# Nanobody design review: KANL3/Tex30 alpha/beta hydrolase-like protein

The target was the KANL3/Tex30 alpha/beta hydrolase-like domain-containing protein from Candidatus Woesebacteria, possibly a single domain of it.

Target sequence: MNLILLGGNGVDNKDWIEEIELILKPYFKSTQIQYYDHWKSGTELINLNKEVDKLIKNINLKAKYIIFAKSVGSLVATKAIFDEKILPIKCFFVGVPVHWAYKHNFDINKWFKNLKVPLTIIQHTNDPITSAKELKIFLKAEGVINYNLVEWPGNDHFYKELDRIKTFVINTAK

Starting nanobody, numbered sequentially along the chain: QVQLVESGGGLVQAEGSLRLSCLVSGDVPDVWSEGWYRQAPGKQREFVARITFTGRIKYADSVRGRFTISKDNSKKTLYLQMGSLQPEDTAVYYCRLAAYLAYWGQGTQVTVSS

Co-folded model of the target and the binder:
């Protein structure tokens, strides 16, 4: 099984996704991080359309793959699926950033609407960008039914529980 | 309010050394990473060095072996020791803290003469 890894917006999310790749790499046939163009400066907002186009060029669309995405990475994945450019077997999302997407005028409602790809989502109870409760309401409102929302105690958007995330992913990627 | 104040910049001859400091004032809970970036005239801001949330130290290839990042938590200060400076290191150097938001200093000028 091939694993595609999508980090969050800031360059600190590059470090986070690299740590995740390091601990997951032994359990997958291949792992691949998409390195966002704006990470070179560390100051710019993601260009979502460019990153979706780049993702399509850089992955083997004919192989079976799973997407693991942190925060803004979930927007890259869902837009690519919405545009019918990728079809992963399943997605793991960590910290889906609904209100951040609204603030930056990203059409997250459209991209999640009636999404059928199986989702597993890890969300902190009191994530300051989007709480687990708010996310559940959002998913229901957009008609997403094929999901497992895993709520963990927490009040941050960092998700530093790397070993717990590893264990959860390897147990559910079967 | 979080404020970052860089100091230690200046004019130095090639092969010289400088030590930059970044004093963090205010209360920044849950610091994610701490780092240095630089911007030369007419160029994009670029990464120089950072300390990650797991304590790993990362350097841009252009500075590896010449620059050393460190911090002193008791003084709330991030440092960049720059050695073997070259004219291409001339830039405004910015301190950055990542937490929930990214915080930037105002920058300090480093000029390396040949």
């Amino acid at each position: 099984m091939n694993l595609i890894l999508l980090g969050g917006n800031g360059v600190d999310n590059k470090d986070w996704i690299e740590e995740i790749e390091l601990i997951l790499k032994p359990y997958f046939k291949s792992t691949q991080i998409q390195y966002y163009d704006h990470w070179k400066s560390g100051t710019e907002l993601i260009n979502l359309n460019k990153e979706v186009d780049k993702l399509i060029k850089n992955i083997n669309l004919k192989a079976k793959y799973i997407i693991f995405a942190k925060s803004v990475g979930s927007l890259v994945a869902t837009k690519a699926i919405f545009d019918e450019k990728i079809l992963p077997i399943k997605c793991f999302f960590v910290g889906v950033p609904v209100h951040w997407a609204y603030k930056h005028n990203f059409d997250i409602n459209k991209w999640f609407k009636n999404l059928k790809v199986p989702l597993t989502i890890i969300q902190h109870t009191n994530d300051p960008i989007t709480s687990a409760k708010e996310l559940k309401i959002f998913l229901k409102a957009e008609g997403v039914i094929n999901y497992n929302l895993v709520e963990w105690p927490g009040n941050d958007h960092f998700y530093k529980e790397l070993d717990r995330i590893k264990t959860f992913v390897i147990n559910t990627a079967k | 309010q979080v404020q970052l104040v860089e100091s230690g910049g200046g004019l130095v001859q090639a092969e010289g050394s400088l030590r930059l400091s970044c004093l963090v004032s205010g209360d920044v809970p849950d610091v994610w990473s701490e780092g240095w970036y630089r911007q030369a005239p007419g160029k994009q801001r670029e990464f120089v060095a950072r300390i990650t949330f797991t304590g790993r130290i990362k350097y841009a290839d252009s500075v590896r072996g010449r620059f050393t990042i460190s911090k002193d938590n008791s003084k709330k200060t991030l440092y960049l020791q720059m050695g073997s400076l070259q004219p291409e290191d001339t830039a405004v150097y910015y301190c950055r803290l990542a937490a929930y938001l990214a915080y930037w200093g105002q920058g300090t000028q480093v000029t390396v003469s040949s």

All structures and binding outcomes here are computed predictions, with no measured affinities behind them.

## 1. F53I+K58T

F53I+K58T, both in CDR2, was computed to be unfavorable relative to the starting design. F53 had rested against the target's W16, E19, K160 and L162, while K58 formed a salt bridge with target E18. The variant had no reliable pose. Losing the aromatic ring, the positive charge or both could have been responsible.

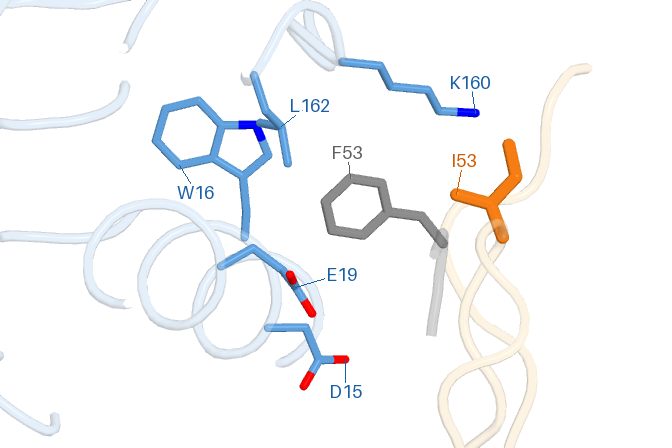
F53I laid onto the earlier pose near target D15, W16, E19, K160 and L162, with the old side chain gray, the new one orange and target residues blue. Only one of the repeated predictions is pictured each time, with dashes for its possible hydrogen bonds; the text follows the consensus of the predictions, so the two can differ.

## 2. R50Y+R56W

With R50Y+R56W, the nanobody was expected to be a weaker binder. These CDR2 arginines had formed salt bridges with the target, R50 to D15 and R56 to E19. Neutral aromatic rings cannot replace that charge pairing, which may explain why the model could not place the variant with confidence.

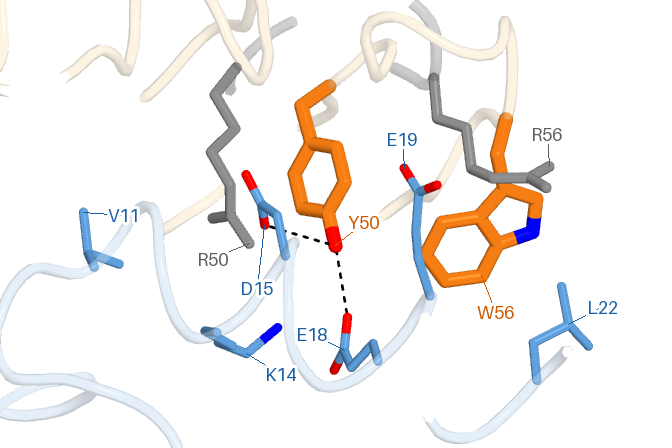
R50Y+R56W near target K14, D15, E18, E19 and L22.

## 3. T54S

T54S was computed to be unfavorable. The CDR2 threonine had both hydrogen-bonded to and leaned on target E19, and with serine the binding pose became uncertain. Serine keeps the hydroxyl, so threonine's methyl group may have supplied packing or helped orient the bond.

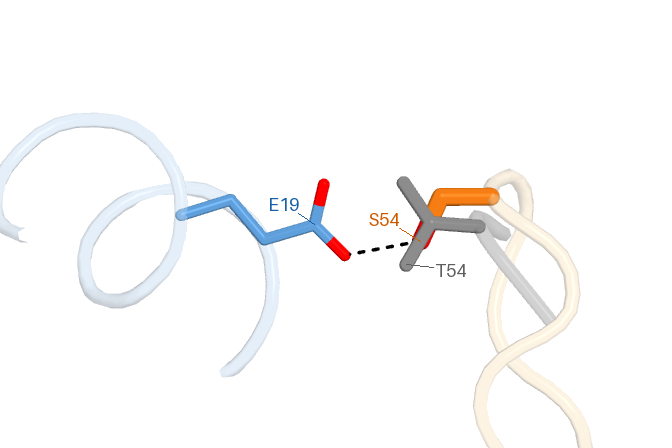
T54S beside target E19.

## 4. D30F

D30F, in CDR1, gave what was expected to be a weaker binder. The aspartate had lain against target F158. A second aromatic ring might seem a natural partner, but no dependable pose emerged, and phenylalanine may have been too bulky or too nonpolar here.

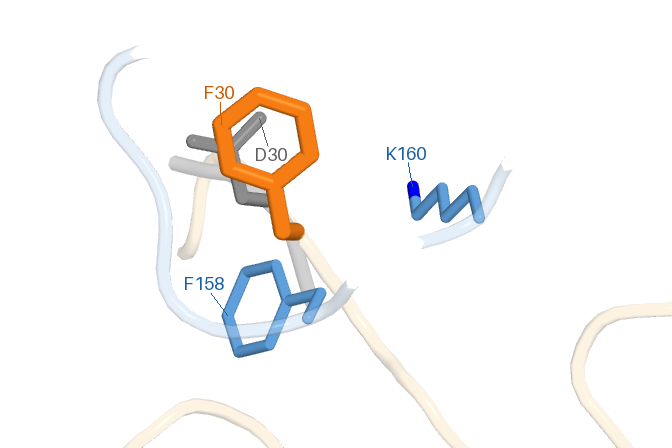
D30F near target F158 and K160.

## 5. R50W+F53K

The combination R50W+F53K was computed to be unfavorable. It removed the charge that paired with target D15 and put a lysine into the largely hydrophobic site by target W16 and L162, near the like-charged K160. Either mutation could have been costly, and the pose was too uncertain to interpret.

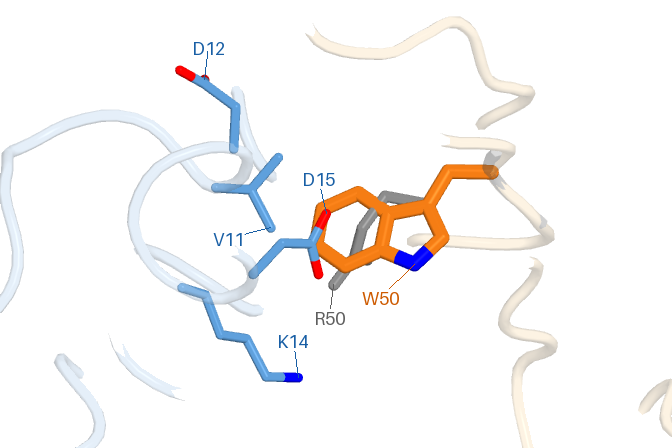
R50W laid onto the earlier pose near target V11, D12, K14 and D15.

## 6. R50E+F53Y

R50E+F53Y was expected to make a weaker binder. Glutamate put a negative charge where arginine had paired with target D15, and tyrosine added a hydroxyl to the ring beside target W16 and L162. Charge repulsion was a plausible cause, but with two mutations and no trustworthy pose, tyrosine could not be judged separately.

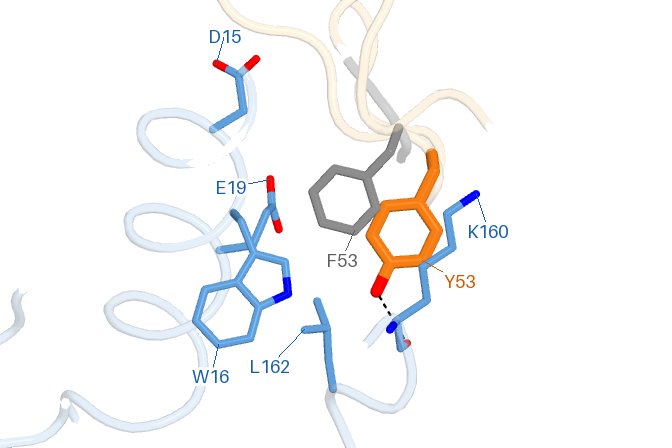
F53Y near target D15, W16, E19, K160 and L162.

## 7. T52I

T52I was computed to be strongly favorable, and this variant replaced the start as the working design. In CDR2, threonine had touched only target D15, whereas isoleucine reached both D15 and E19. Isoleucine keeps the branched shape but is larger and nonpolar, so it probably fitted better against the carbon portions of these two helix residues.

The gain came despite some lost packing: binder R50 on target D15, binder F53 on target E19, and binder Y100 on target I129. R50 kept its salt bridge.

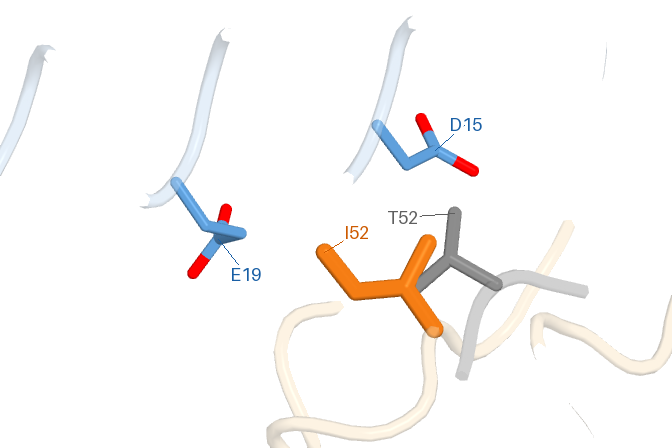
T52I beside target D15 and E19.

## 8. R96N

Against the new working design, R96N was computed to be strongly unfavorable. This CDR3 arginine had formed a salt bridge with target D12, while the shorter, neutral asparagine made no lasting contact. Binder A98 also lost its contact with D12. A new salt bridge between binder D30 and target K160 did not compensate, suggesting that R96 anchored CDR3.

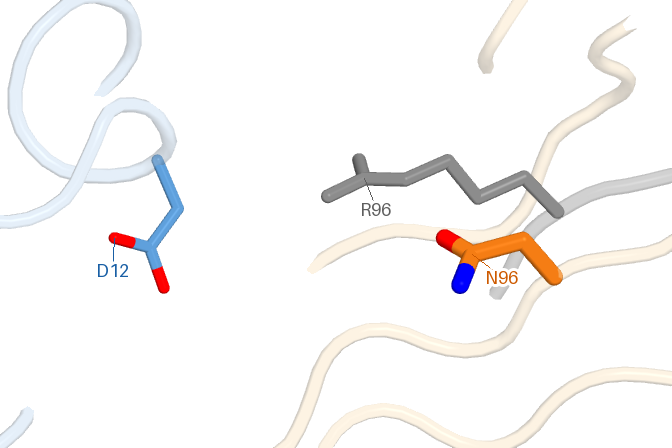
R96N near target D12.

## 9. R50A

A much weaker binder was expected from R50A. Alanine gave up the salt bridge to target D15 and made no stable contact of its own. The pose shifted, separating binder F53 from target W16, though it also moved binder D30 away from the like-charged target D156. Unlike the earlier pairs, this trial isolated R50, and it suggested that the arginine helped hold the whole interface in position.

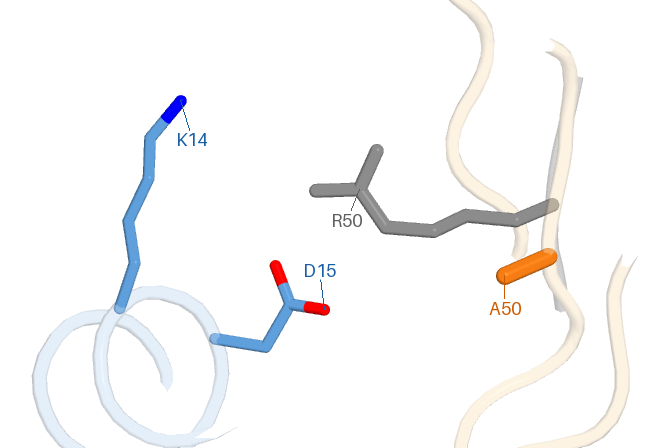
R50A near target K14 and D15.

## 10. A102Y

A102Y, in CDR3, was computed to be unfavorable. Alanine had made no consistent target contact, and tyrosine only grazed target V11 and D12. Binder S33 gained a hydrogen bond to D12, so the contacts did not explain the decline.

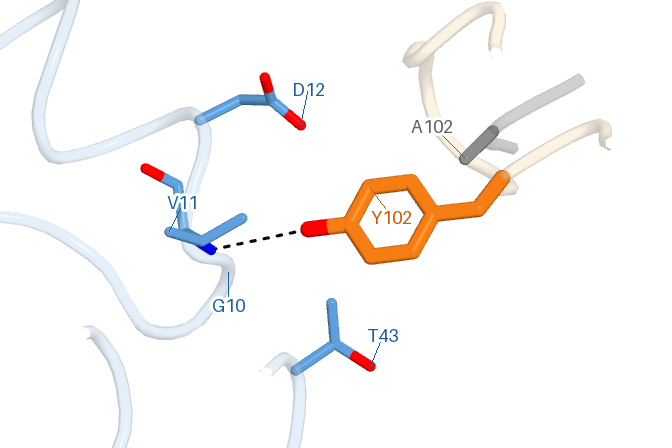
A102Y near target G10, V11, D12 and T43.

## 11. S33D+F53L

S33D+F53L was expected to be a far weaker binder. S33, in CDR1, had only brushed target D15, and aspartate brought a negative charge toward that acid. In the working design F53 lay against target W16, F158, K160 and L162, a broad site that leucine might fill less well. The variant could not be positioned reliably, and the two effects could not be separated.

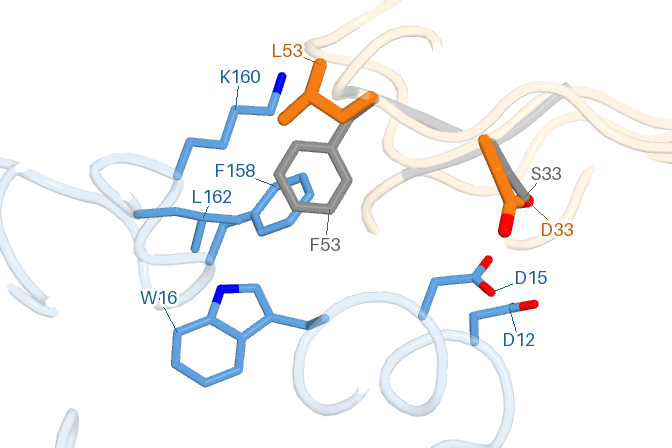
S33D+F53L laid onto the earlier pose near target D12, D15, W16, F158, K160 and L162.

## 12. D30N+W32Q

The CDR1 pair D30N+W32Q was computed to be favorable and joined T52I in the working design. D30 had touched target F158 while sitting close to the negative charge of target D156. Asparagine, similar in size but neutral, settled against both. W32 had contacted target D12, N13 and F158, of which glutamine kept only F158.

Relief of charge repulsion was a reasonable explanation, although neither mutation was tested alone. The large tryptophan was evidently dispensable in this combination.

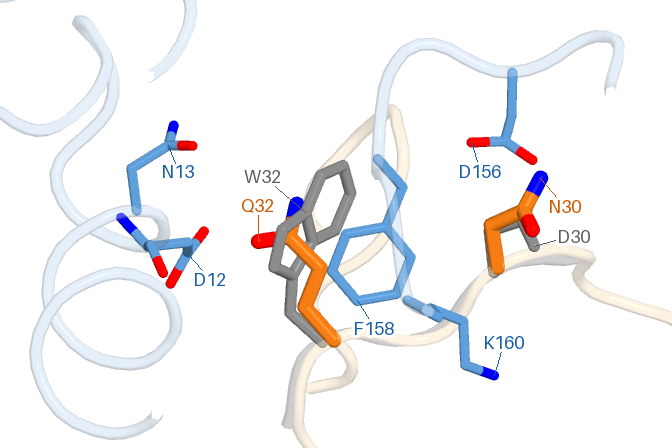
D30N+W32Q near target D12, N13, D156, F158 and K160.

## 13. Q32R

Q32R was computed to be roughly neutral, so the working design kept glutamine. Arginine preserved the contact with target F158, reached target D12 and hydrogen-bonded to target N13. The cost of ordering and desolvating a long, charged side chain may have offset these additions.

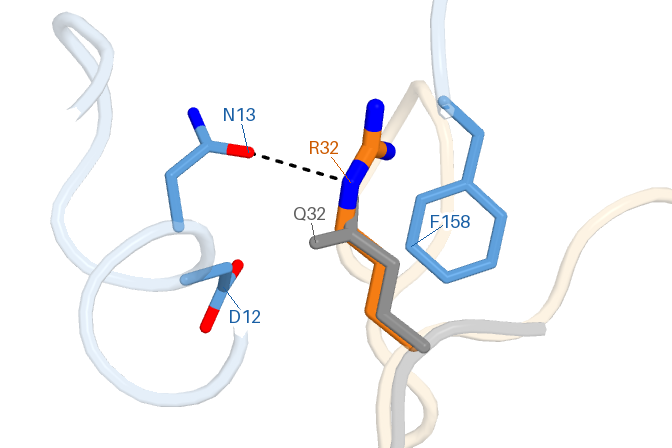
Q32R beside target D12, N13 and F158.

## 14. Q32R+S33A

Q32R+S33A was expected to bind about as well as the working design and was not adopted. R32 again touched target F158 and hydrogen-bonded to target N13, this time without packing against D12. Serine had skimmed target D12 and D15, and alanine skimmed only D15. The serine hydroxyl appeared to contribute little in this background.

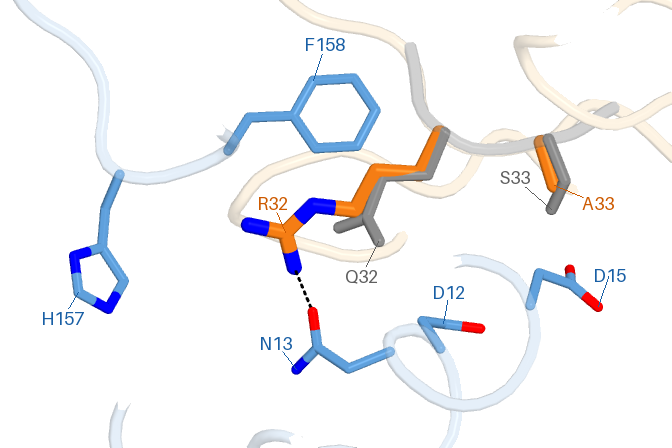
Q32R+S33A near target D12, N13, D15, H157 and F158.

## 15. T54L

T54L was computed to be highly unfavorable. Leucine still touched target E19 but could not hydrogen-bond to it. Elsewhere, binder F53 lost target F158, binder A98 lost target D12, and binder R50 came close to the like-charged target K14. New hydrogen bonds from the binder's V31 backbone to target K160 and from its S33 to target D12 did not make up the difference. Together with T54S, this suggested that the site needed both threonine's hydroxyl and its compact, branched shape.

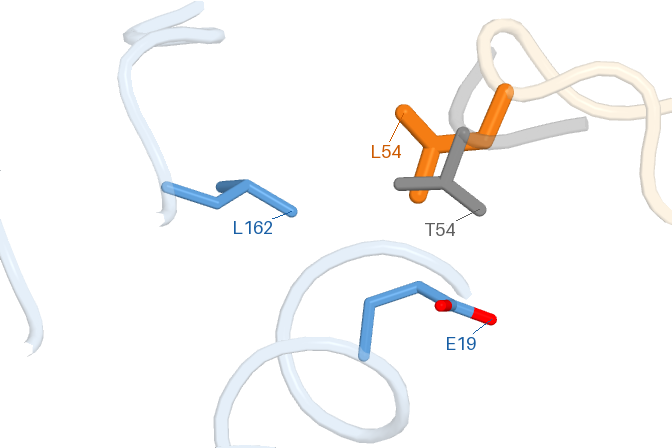
T54L near target E19 and L162.

## 16. Q32R+I57L

For Q32R+I57L, the computed effect was essentially neutral, and the working design stood. R32 again added contact with target D12 and a hydrogen bond to target N13 while keeping F158. Neither isoleucine nor leucine at CDR2 position 57 engaged the target steadily, consistent with an outcome like that of Q32R alone.

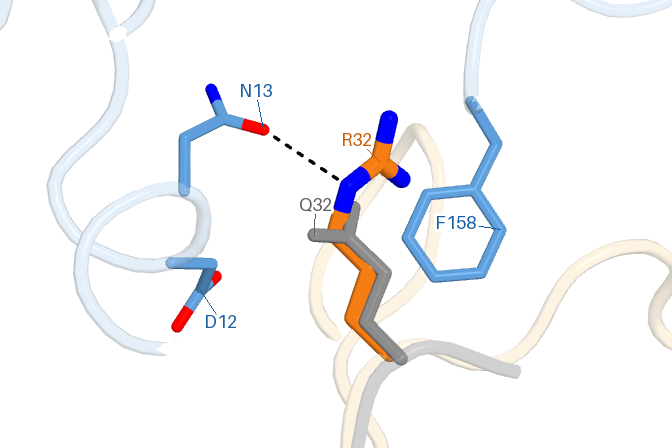
Q32R beside target D12, N13 and F158.

## 17. L101R

L101R left the expected binding about unchanged and was not carried forward. Neither side chain at this CDR3 position made persistent contact with the target. The added positive charge presumably lay too far from the target's acids to help.

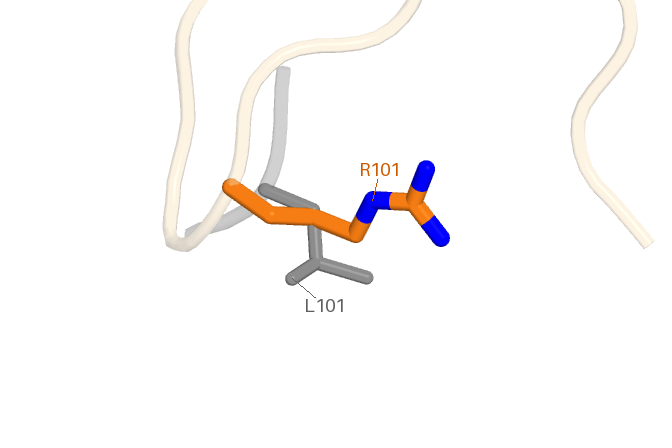
L101R, with no target residue close enough to be drawn.

## Final design and target preferences

The best design carried D30N+W32Q+T52I. It was expected to be a much stronger binder than the start, and its interface was modelled with confidence.

Final sequence: QVQLVESGGGLVQAEGSLRLSCLVSGDVPNVQSEGWYRQAPGKQREFVARIIFTGRIKYADSVRGRFTISKDNSKKTLYLQMGSLQPEDTAVYYCRLAAYLAYWGQGTQVTVSS

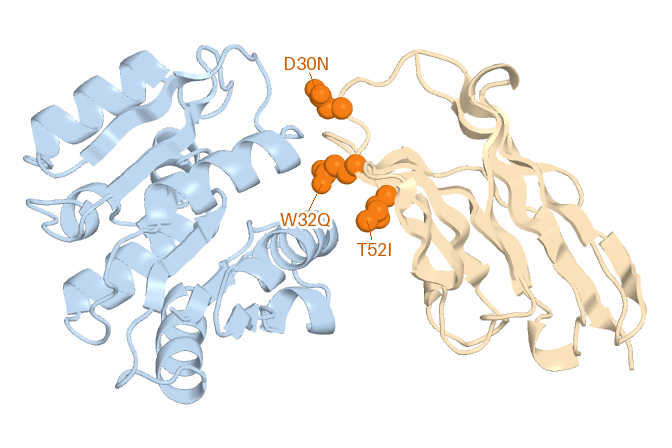
The final complex, with the target pale blue, the binder pale orange and the side chains changed by D30N+W32Q+T52I as orange spheres.

The predictions favored positive side chains placed directly against the target's acidic helical face. Binder R96 paired with target D12, R50 with D15, K58 with D15 and E18, and R56 with E19, while also touching L22. The case for keeping R50 and R96 was strongest, since replacing either alone was heavily penalized. R56 and K58 were changed only in pairs with other positions.

Among those salt bridges, the predictions favored a branched hydrophobic residue, isoleucine, at binder position 52 against target D15 and E19, and threonine at 54 to hydrogen-bond to E19. Binder F53 covered target W16, F158, K160 and L162. Every variant replacing it fared worse, though each carried a second mutation. In CDR1, the neutral amides N30 and Q32 were favored as a pair beside target D156 and F158.

The predictions argued against bulky aromatics at binder positions 30 and 102, against serine or leucine at 54, and, less directly, against acidic side chains facing the target's acids. Arginine at 32 or 101 brought no predicted gain, so neither extra contacts nor extra positive charge was enough by itself.